# Mutating an antibody Fv against an AbiEii toxin

Target sequence: MDLGVHNKLDIEQDEFCFDIAYDDEGASLLINSNEQMIAEKLKSLLRFGTLSSRYKDIFDIYYLSHHVNKSTMKKCFKTFIFDDPKMREKDLNGILRRLEMIFKDKLYVSHLNSNEVNWLEEDVDTVLSGIIAFIKKS

Starting Fv: VH: EVQLVESGGGLVQPGGSLRLSCAASGFTYSVYSDHWVRQAPGKGLEWVAYIISIFGLTYYADSVKGRFTISADTSKNTAYLQMNSLRAEDTAVYYCARLVVDPDNPFIVREYWGQGTLVTVSS VL: DIQMTQSPSSLSASVGDRVTITCRASQSILRPLAWYQQKPGKAPKLLIYSASRLQSGVPSRFSGSRSGTDFTLTISSLQPEDFATYYCQQNYNGSRTFGQGTKVEIK

Predicted starting complex, target first:
């Protein structure tokens, strides 16, 4: 808040208004839910691995993970990752194995230490460890 | 009960080697890092090395790079500090610490500390 | 390594006094700065992390703040149990370094 921290990354909210589906579960996922945003950002990271340049997404995932409904998060992982035929990760353990490989790459991790991407201004090792812990408890 | 116990300290001559161990017990957390912090007699604190075992990421203070190696054996729940080419200025109490991420809240980090082990480097 | 310059090196204060200790980083470190308390013969105890966040179980008389590369620990009303040496410690970019320490003596 007092450090220019973005809450829920509202820049994409208007673009989602027209894509709302009419199923009951789709209605519960309306308007850039935290769980949907986490799943989509994580999907992008998993697809590109250490070649990803979306460094801000790391901090977005960490921030948003504090404010999720467990049941909804599970549905979003299933919908956006496990059920996508283009994705290699078919369960949480698949996600964890991939993230552990990405997060041990020192060059990739070094990019996370700029003011421009670390908008949370938190210790990067804490952020990466927190993401792993979040996925393990999901 | 969570406990960290250091061992391996003692008297060694300059140029010698010691291996410190930090044995952890009572921990149920799977995401953590192990750290060594030293304090020379009458002096301040120095963060010497740490390892985040799940990632294999390590850090070494400039004062010990090339001489000290941190490692972990997760099956024994033990971290090690191999200290080679010891110098008089390495004389200190060596504390181990474990920083754990709370499994229920990833924003909470808990710190656990041992009581320290004395290393004396003297002729 | 990033240098942390801590001041003062020591101070004497009475119970109830407001005490302020400062650290300056040799470069920008964002918010990853901690404050530790250490009593003689004991391991350090974490008080403040991420510049201003109070660790669980630490009394609310302790607070931290940041202005650029300057960081401050404040004890709003010093208590007899606050006799100790205080260290700042940066944990930016995988590096960890302590300031020199400030010994707080109770009159």
């Amino acid at each position: 808040m007092d450090l220019g921290v973005h809450n829920k990354l509202d820049i994409e909210q208007d673009e989602f208004c027209f894509d709302i589906a009419y199923d009951d579960e789709g209605a519960s996922l309306l308007i850039n839910s935290n769980e949907q945003m986490i799943a989509e950002k994580l999907k992008s990271l998993l697809r590109f691995g250490t070649l990803s340049s979306r460094y801000k997404d790391i901090f977005d995932i960490y921030y948003l993970s504090h404010h999720v409904n467990k049941s909804t998060m599970k549905k979003c992982f299933k919908t956006f990752i496990f059920d996508d035929p283009k994705m290699r990760e078919k369960d949480l353990n698949g996600i964890l194995r991939r993230l552990e490989m990405i997060f041990k790459d020192k060059l990739y991790v070094s990019h996370l230490n700029s003011n421009e991407v670390n908008w949370l201004e938190e210790d990067v090792d804490t952020v990466l460890s927190g993401i792993i812990a979040f996925i393990k408890k999901s | 009960e969570v406990q960290l116990v250091e061992s391996g300290g003692g008297l060694v001559q300059p140029g010698g080697s010691l291996r410190l161990s930090c044995a952890a017990s009572g921990f149920t957390y799977s995401v953590y890092s192990d750290h060594w912090v030293r304090q020379a007699p009458g002096k301040g604190l120095e963060w010497v090395a740490y390892i985040i075992s799940i990632f294999g990421l390590t850090y070494y203070a400039d004062s010990v790079k090339g001489r000290f190696t941190i490692s972990a054996d997760t099956s024994k729940n033990t971290a090690y500090l191999q200290m080679n080419s010891l110098r008089a200025e390495d004389t200190a109490v060596y504390y181990c610490a474990r920083l754990v991420v709370d499994p229920d809240n990833p924003f909470i980090v808990r710190e656990y500390w041992g009581q320290g082990t004395l290393v004396t480097v003297s002729s | 390594d990033i240098q942390m310059t801590q001041s003062p090196s020591s101070l004497s204060a009475s119970v109830g006094d407001r005490v302020t200790i400062t650290c300056r980083a040799s470069q920008s470190i964002l918010r990853p700065l901690a404050w530790y308390q250490q009593k003689p013969g004991k391991a350090p105890k974490l008080l403040i992390y991420s510049a201003s966040r109070l660790q669980s179980g630490v009394p609310s008389r302790f607070s931290g703040s940041r202005s650029g590369t300057d960081f401050t620990l404040t004890i709003s009303s010093l208590q007899p149990e606050d006799f100790a040496t205080y260290y700042c410690q940066q944990n930016y970019n995988g590096s960890r370094t302590f300031g020199q320490g400030t010994k707080v003596e109770i009159k």

The target is the nucleotidyl transferase AbiEii toxin of a type IV toxin-antitoxin system from Oribacterium sp. KHPX15. All structures and binding changes here are computed predictions, not observations.

VH lies across a helical face that includes target Phe103, Leu128 and Ile132, while VL meets a loop bearing the acidic target residues Glu121, Glu122 and Asp123. Binder residues are marked VH or VL and numbered sequentially along each chain; unmarked residues belong to the target. Each round mutates the parent, the best design so far.

## 1. VH Pro106Glu

VH Pro106, in CDR-H3, rests against Gly130 and Phe134. The variant is predicted to be less able to bind the target, and the starting Fv remains the parent. Glutamate finds no stable partner, and hydrogen bonds to Lys136 and Lys137 disappear. A flexible, charged side chain probably suits this nonpolar patch poorly.

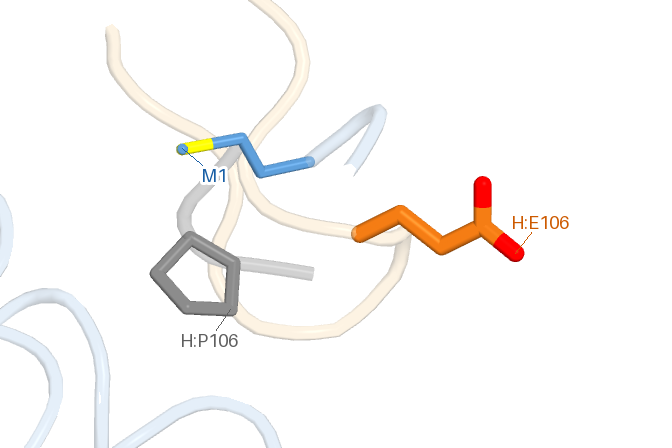
VH Pro106Glu near target Met1, with the old binder overlaid on the new pose (old side chain gray, new orange, target blue). Each close-up shows one of several predicted models, with close polar atoms joined by dashes; a bond that most other predictions lack is treated as absent in the text.

## 2. VH Pro103Ala/Glu111Gln

In CDR-H3, VH Pro103 grazes Lys137, and VH Glu111 has no lasting target contact. The computed call is better, making this variant the parent. Neither position gains a contact, though VH Val31 now reaches Ile132 and hydrogen bonds to Lys136 and Leu120 lapse. A freer loop or reduced negative charge may help, but the contacts do not explain the gain.

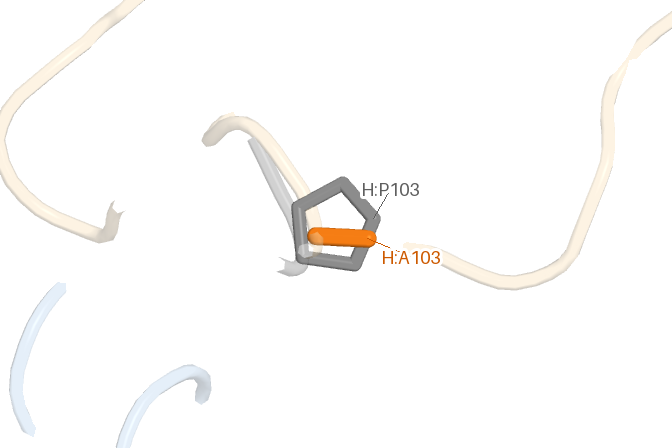
VH Pro103Ala, with no target residue near enough to draw.

## 3. VL Tyr92Thr

VL Tyr92, in CDR-L3, hydrogen-bonds to Asn115 and the backbone of Asn113. Predicted binding worsens, so the parent stays. Threonine loses both bonds, and VL Leu30 slips off Asn115 and Glu121, although VL Arg96 gains a salt bridge to Asp125. Threonine is likely too short to reach the target loop.

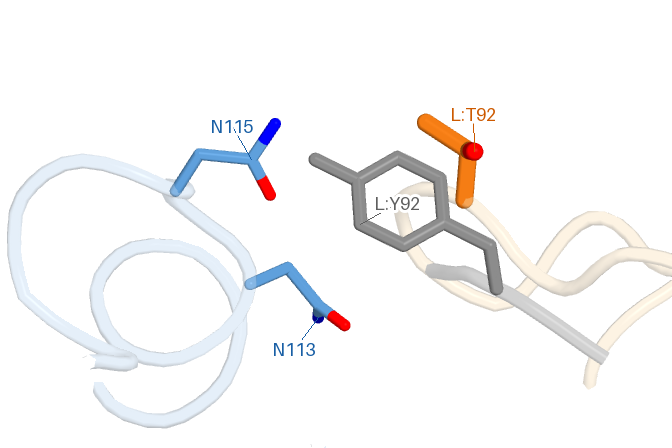
VL Tyr92Thr with target Asn113 and Asn115.

## 4. VH Tyr50Ile/VL Asn93Tyr

VH Tyr50, in CDR-H2, hydrogen-bonds to Asp125, and VL Asn93, in CDR-L3, to Asn113. The modelled variant is less able to bind and is set aside. Isoleucine makes no steady contact, while the new tyrosine lies against Val109, Ser110 and Asn113 without hydrogen bonding. The added packing may not repay the lost polar contacts.

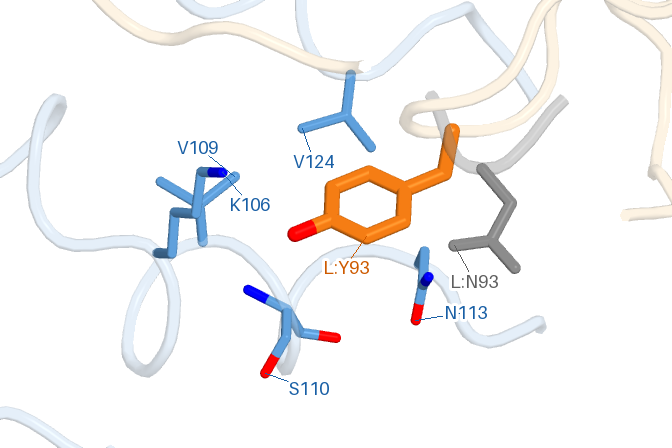
VL Asn93Tyr with target Lys106, Val109, Ser110, Asn113 and Val124.

## 5. VH Tyr29Glu/Val109Leu

VH Tyr29, in CDR-H1, has no stable target contact, and VH Val109, in CDR-H3, only brushes Thr126. The predicted call is no real difference, and the parent is kept. Leucine settles against Thr126, while glutamate stays unengaged. Small gains and losses may cancel, since VH Ser30 recovers its bond to Lys136 as VH Val31 leaves Ile132.

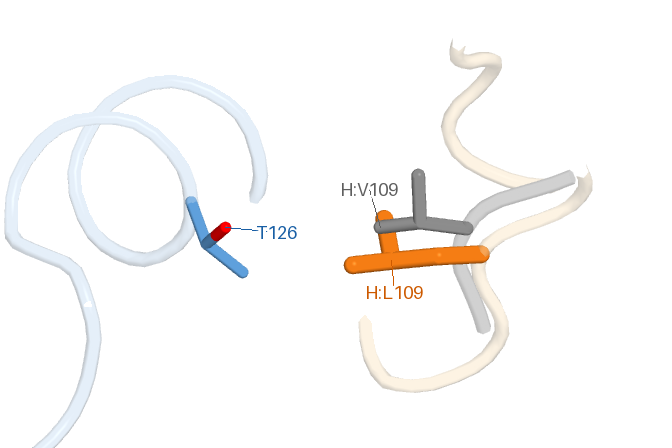
VH Val109Leu with target Thr126.

## 6. VH Val101Ile/VL Asn93Asp

VH Val101, in CDR-H3, contacts Ser129 and Ala133, while VL Asn93 bonds to Asn113. Computed binding worsens, and neither mutation is retained. Isoleucine finds no additional partner, and aspartate nearly loses touch with Asn113. Extra negative charge near an acidic surface is a plausible cost, though crowding by isoleucine cannot be excluded.

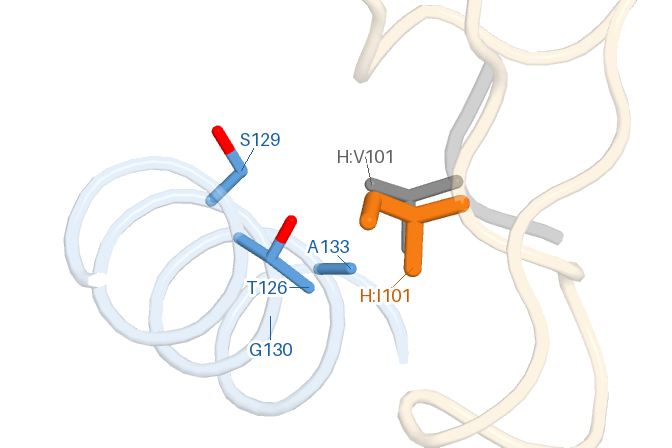
VH Val101Ile with target Thr126, Ser129, Gly130 and Ala133.

## 7. VH Phe55Leu

VH Phe55, in CDR-H2, spans Glu100, Phe103, Lys104, Leu128 and Ile132. The mutation is expected to leave the Fv less able to bind, so the parent stands. Leucine keeps the hydrophobic partners but no longer reaches Glu100 or Lys104. It probably fills this broad patch less completely than the flat phenyl ring.

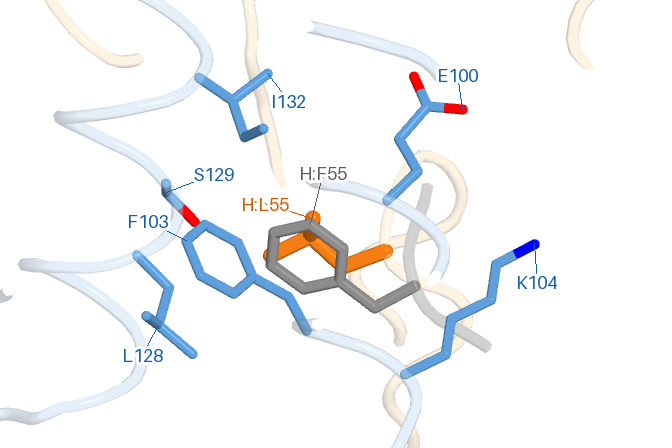
VH Phe55Leu with target Glu100, Phe103, Lys104, Leu128, Ser129 and Ile132.

## 8. VL Pro32Val

VL Pro32, in CDR-L1, sits against Glu122 and Asp123. The modelled call is better, and this variant becomes the parent. Valine keeps the same partners. Farther away, VH Leu57 gains Lys104 and Val109, and VH Thr58 hydrogen-bonds to Lys106, while VL Asn93 loses its bond to Asn113. Releasing the proline constraint may let the whole Fv seat more favorably.

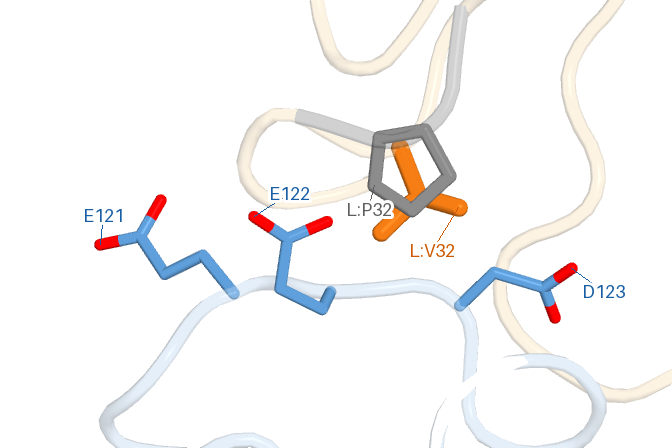
VL Pro32Val with target Glu121, Glu122 and Asp123.

## 9. VH Ile52Tyr/VL Arg31Met

VH Ile52, in CDR-H2, contacts Asp125. VL Arg31, in CDR-L1, lies against Glu121 and bonds to it through the backbone. Predicted binding worsens sharply, and the parent is unchanged. Both replacements keep these contacts, but the VH Leu57 and VH Thr58 gains of round 8 vanish. The bulky tyrosine may displace CDR-H2, and methionine removes a positive charge beside the acidic loop.

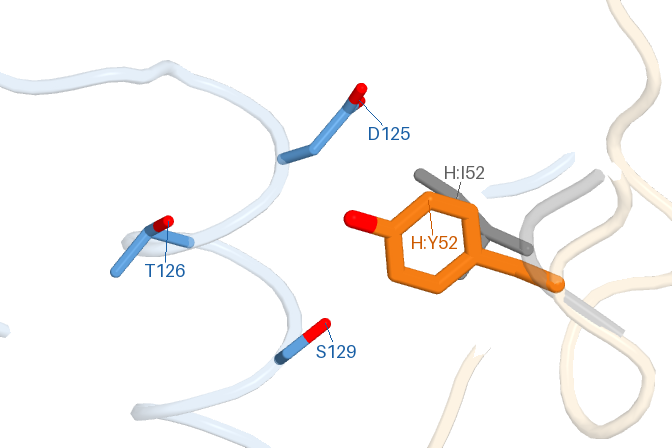
VH Ile52Tyr with target Asp125, Thr126 and Ser129.

## 10. VH Ile54Leu/VL Leu30Phe

VH Ile54, in CDR-H2, touches Glu100, and VL Leu30, in CDR-L1, touches Asn115, Asn118 and Glu121. The variant is predicted to be far less able to bind and is dropped. Both positions keep their partners, and leucine adds Ile132. However, VH Phe55 loses Glu100 and Lys104, and VH Leu57 also leaves Lys104. Altered side-chain shape may shift CDR-H2, but neither mutation can be singled out.

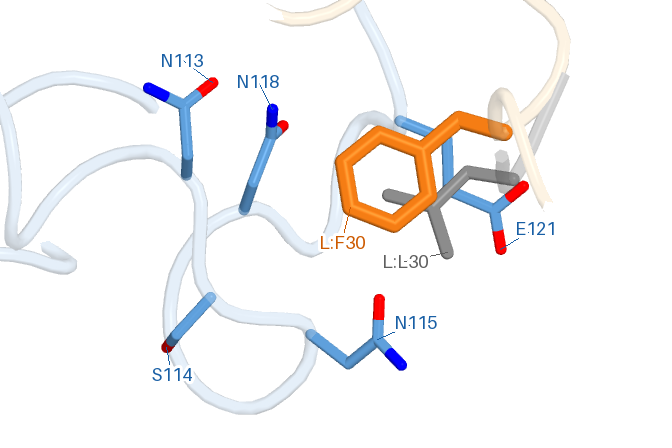
VL Leu30Phe with target Asn113, Ser114, Asn115, Asn118 and Glu121.

## 11. VH Thr58Tyr/Ile108Thr

VH Thr58, in CDR-H2, hydrogen-bonds to Lys106, while VH Ile108, in CDR-H3, makes no persistent target contact. The computed call is better, and both mutations pass into the parent. Tyrosine holds Lys106 through a backbone bond, and threonine remains unengaged. VH Pro106 takes over His66 from VH Phe107, which gains Leu120 and a backbone hydrogen bond to Tyr62. This CDR-H3 rearrangement may underlie the gain, whichever mutation causes it.

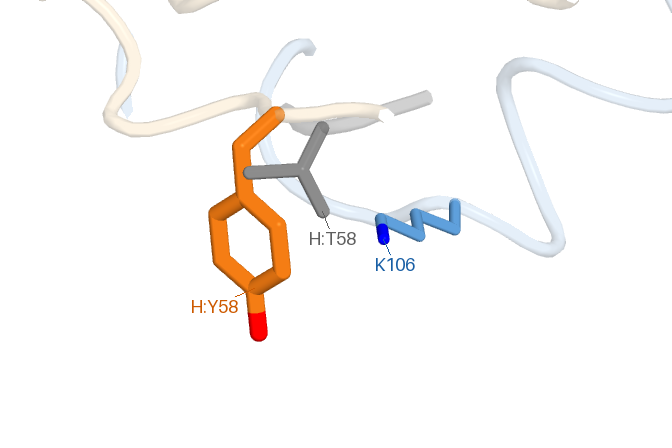
VH Thr58Tyr with target Lys106.

## 12. VH Phe55Trp/Tyr59Lys

VH Phe55 now covers Phe103, Lys104, Leu128 and Ile132, and VH Tyr59, also in CDR-H2, skims Val109 and Asp125. Modelled binding worsens, leaving the parent in place. Tryptophan adds Glu100, Ser129 and a hydrogen bond to the Phe103 backbone, while lysine finds no partner. VH Leu57 loses Lys104, and VL Asn91 its bond to Asp123. The larger ring may disturb the fit, or the lysine may be responsible.

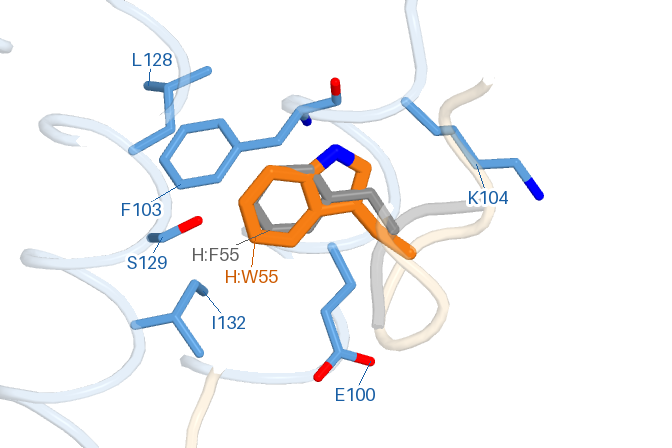
VH Phe55Trp with target Glu100, Phe103, Lys104, Leu128, Ser129 and Ile132.

## 13. VH Tyr50Ser/Phe55Leu

VH Tyr50 packs against and hydrogen-bonds to Asp125, and VH Phe55 covers its hydrophobic patch and Lys104. The variant is expected to be less able to bind and is not kept. Serine falls short of Asp125, and leucine again misses Lys104. VH Tyr59 picks up a bond to Asp125, but VL Arg96 loses its salt bridge there. Both smaller side chains likely leave gaps.

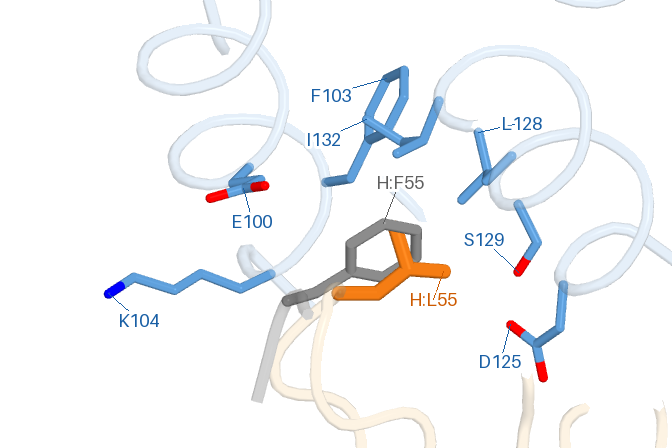
VH Phe55Leu with target Glu100, Phe103, Lys104, Asp125, Leu128, Ser129 and Ile132.

## 14. VH Tyr58Asp/VL Arg31Val

VH Tyr58 makes a backbone bond to Lys106, and VL Arg31 lies against Glu121. The predicted call is much worse, so the parent is retained. Aspartate adds a salt bridge to Lys106 and valine still touches Glu121, but VH Phe107 loses Leu120 and its bond to Tyr62. As in round 9, a large drop accompanies removal of VL Arg31, suggesting that its charge matters, although it is never mutated alone.

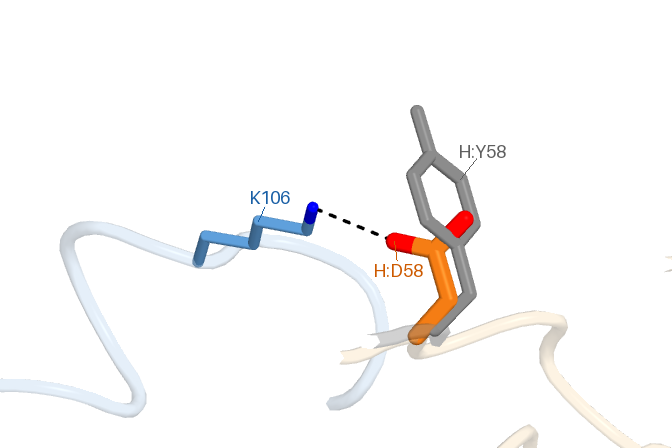
VH Tyr58Asp with target Lys106.

## The resulting design

Best Fv: VH: EVQLVESGGGLVQPGGSLRLSCAASGFTYSVYSDHWVRQAPGKGLEWVAYIISIFGLYYYADSVKGRFTISADTSKNTAYLQMNSLRAEDTAVYYCARLVVDADNPFTVRQYWGQGTLVTVSS VL: DIQMTQSPSSLSASVGDRVTITCRASQSILRVLAWYQQKPGKAPKLLIYSASRLQSGVPSRFSGSRSGTDFTLTISSLQPEDFATYYCQQNYNGSRTFGQGTKVEIK

The best design is the round 11 variant, carrying VH Thr58Tyr/Pro103Ala/Ile108Thr/Glu111Gln and VL Pro32Val. It is predicted to bind far better than the starting Fv, through a confidently modelled interface.

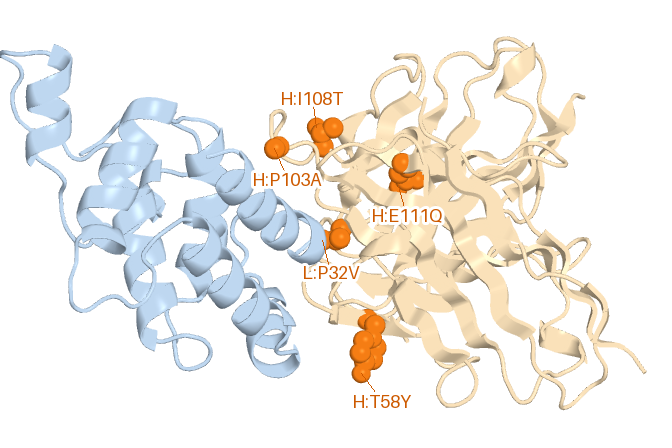
The final complex, with the target pale blue, the binder pale orange and the mutated side chains as orange spheres.

## What the target asks of a binder

On the helical face, the predictions favor phenylalanine at VH 55, over Phe103, Leu128 and Ile132, and tyrosine at VH 50, long enough to hydrogen-bond to Asp125. The best model also has VH Tyr58 holding Lys106, nonpolar VH Pro106 and VH Phe107 against His66 and Tyr62, and VH Asp104 paired with Lys137.

At the target loop, they favor VL Tyr92 reaching Asn113 and valine over proline at VL 32. Positive charge appears to suit the acidic stretch from Glu121 to Asp125, which VL Arg31, Arg53, Arg66 and Arg96 face.

The predictions argue against shortening the aromatic anchors or placing glutamate at VH 106. Less certainly, because the mutations come in pairs, they disfavor removing VL Arg31, replacing VL Asn93, or reshaping VH Ile52, VH Ile54 and VL Leu30. Extra contacts at a mutated position do not ensure better predicted binding: the favored variants mainly change how other residues meet the target.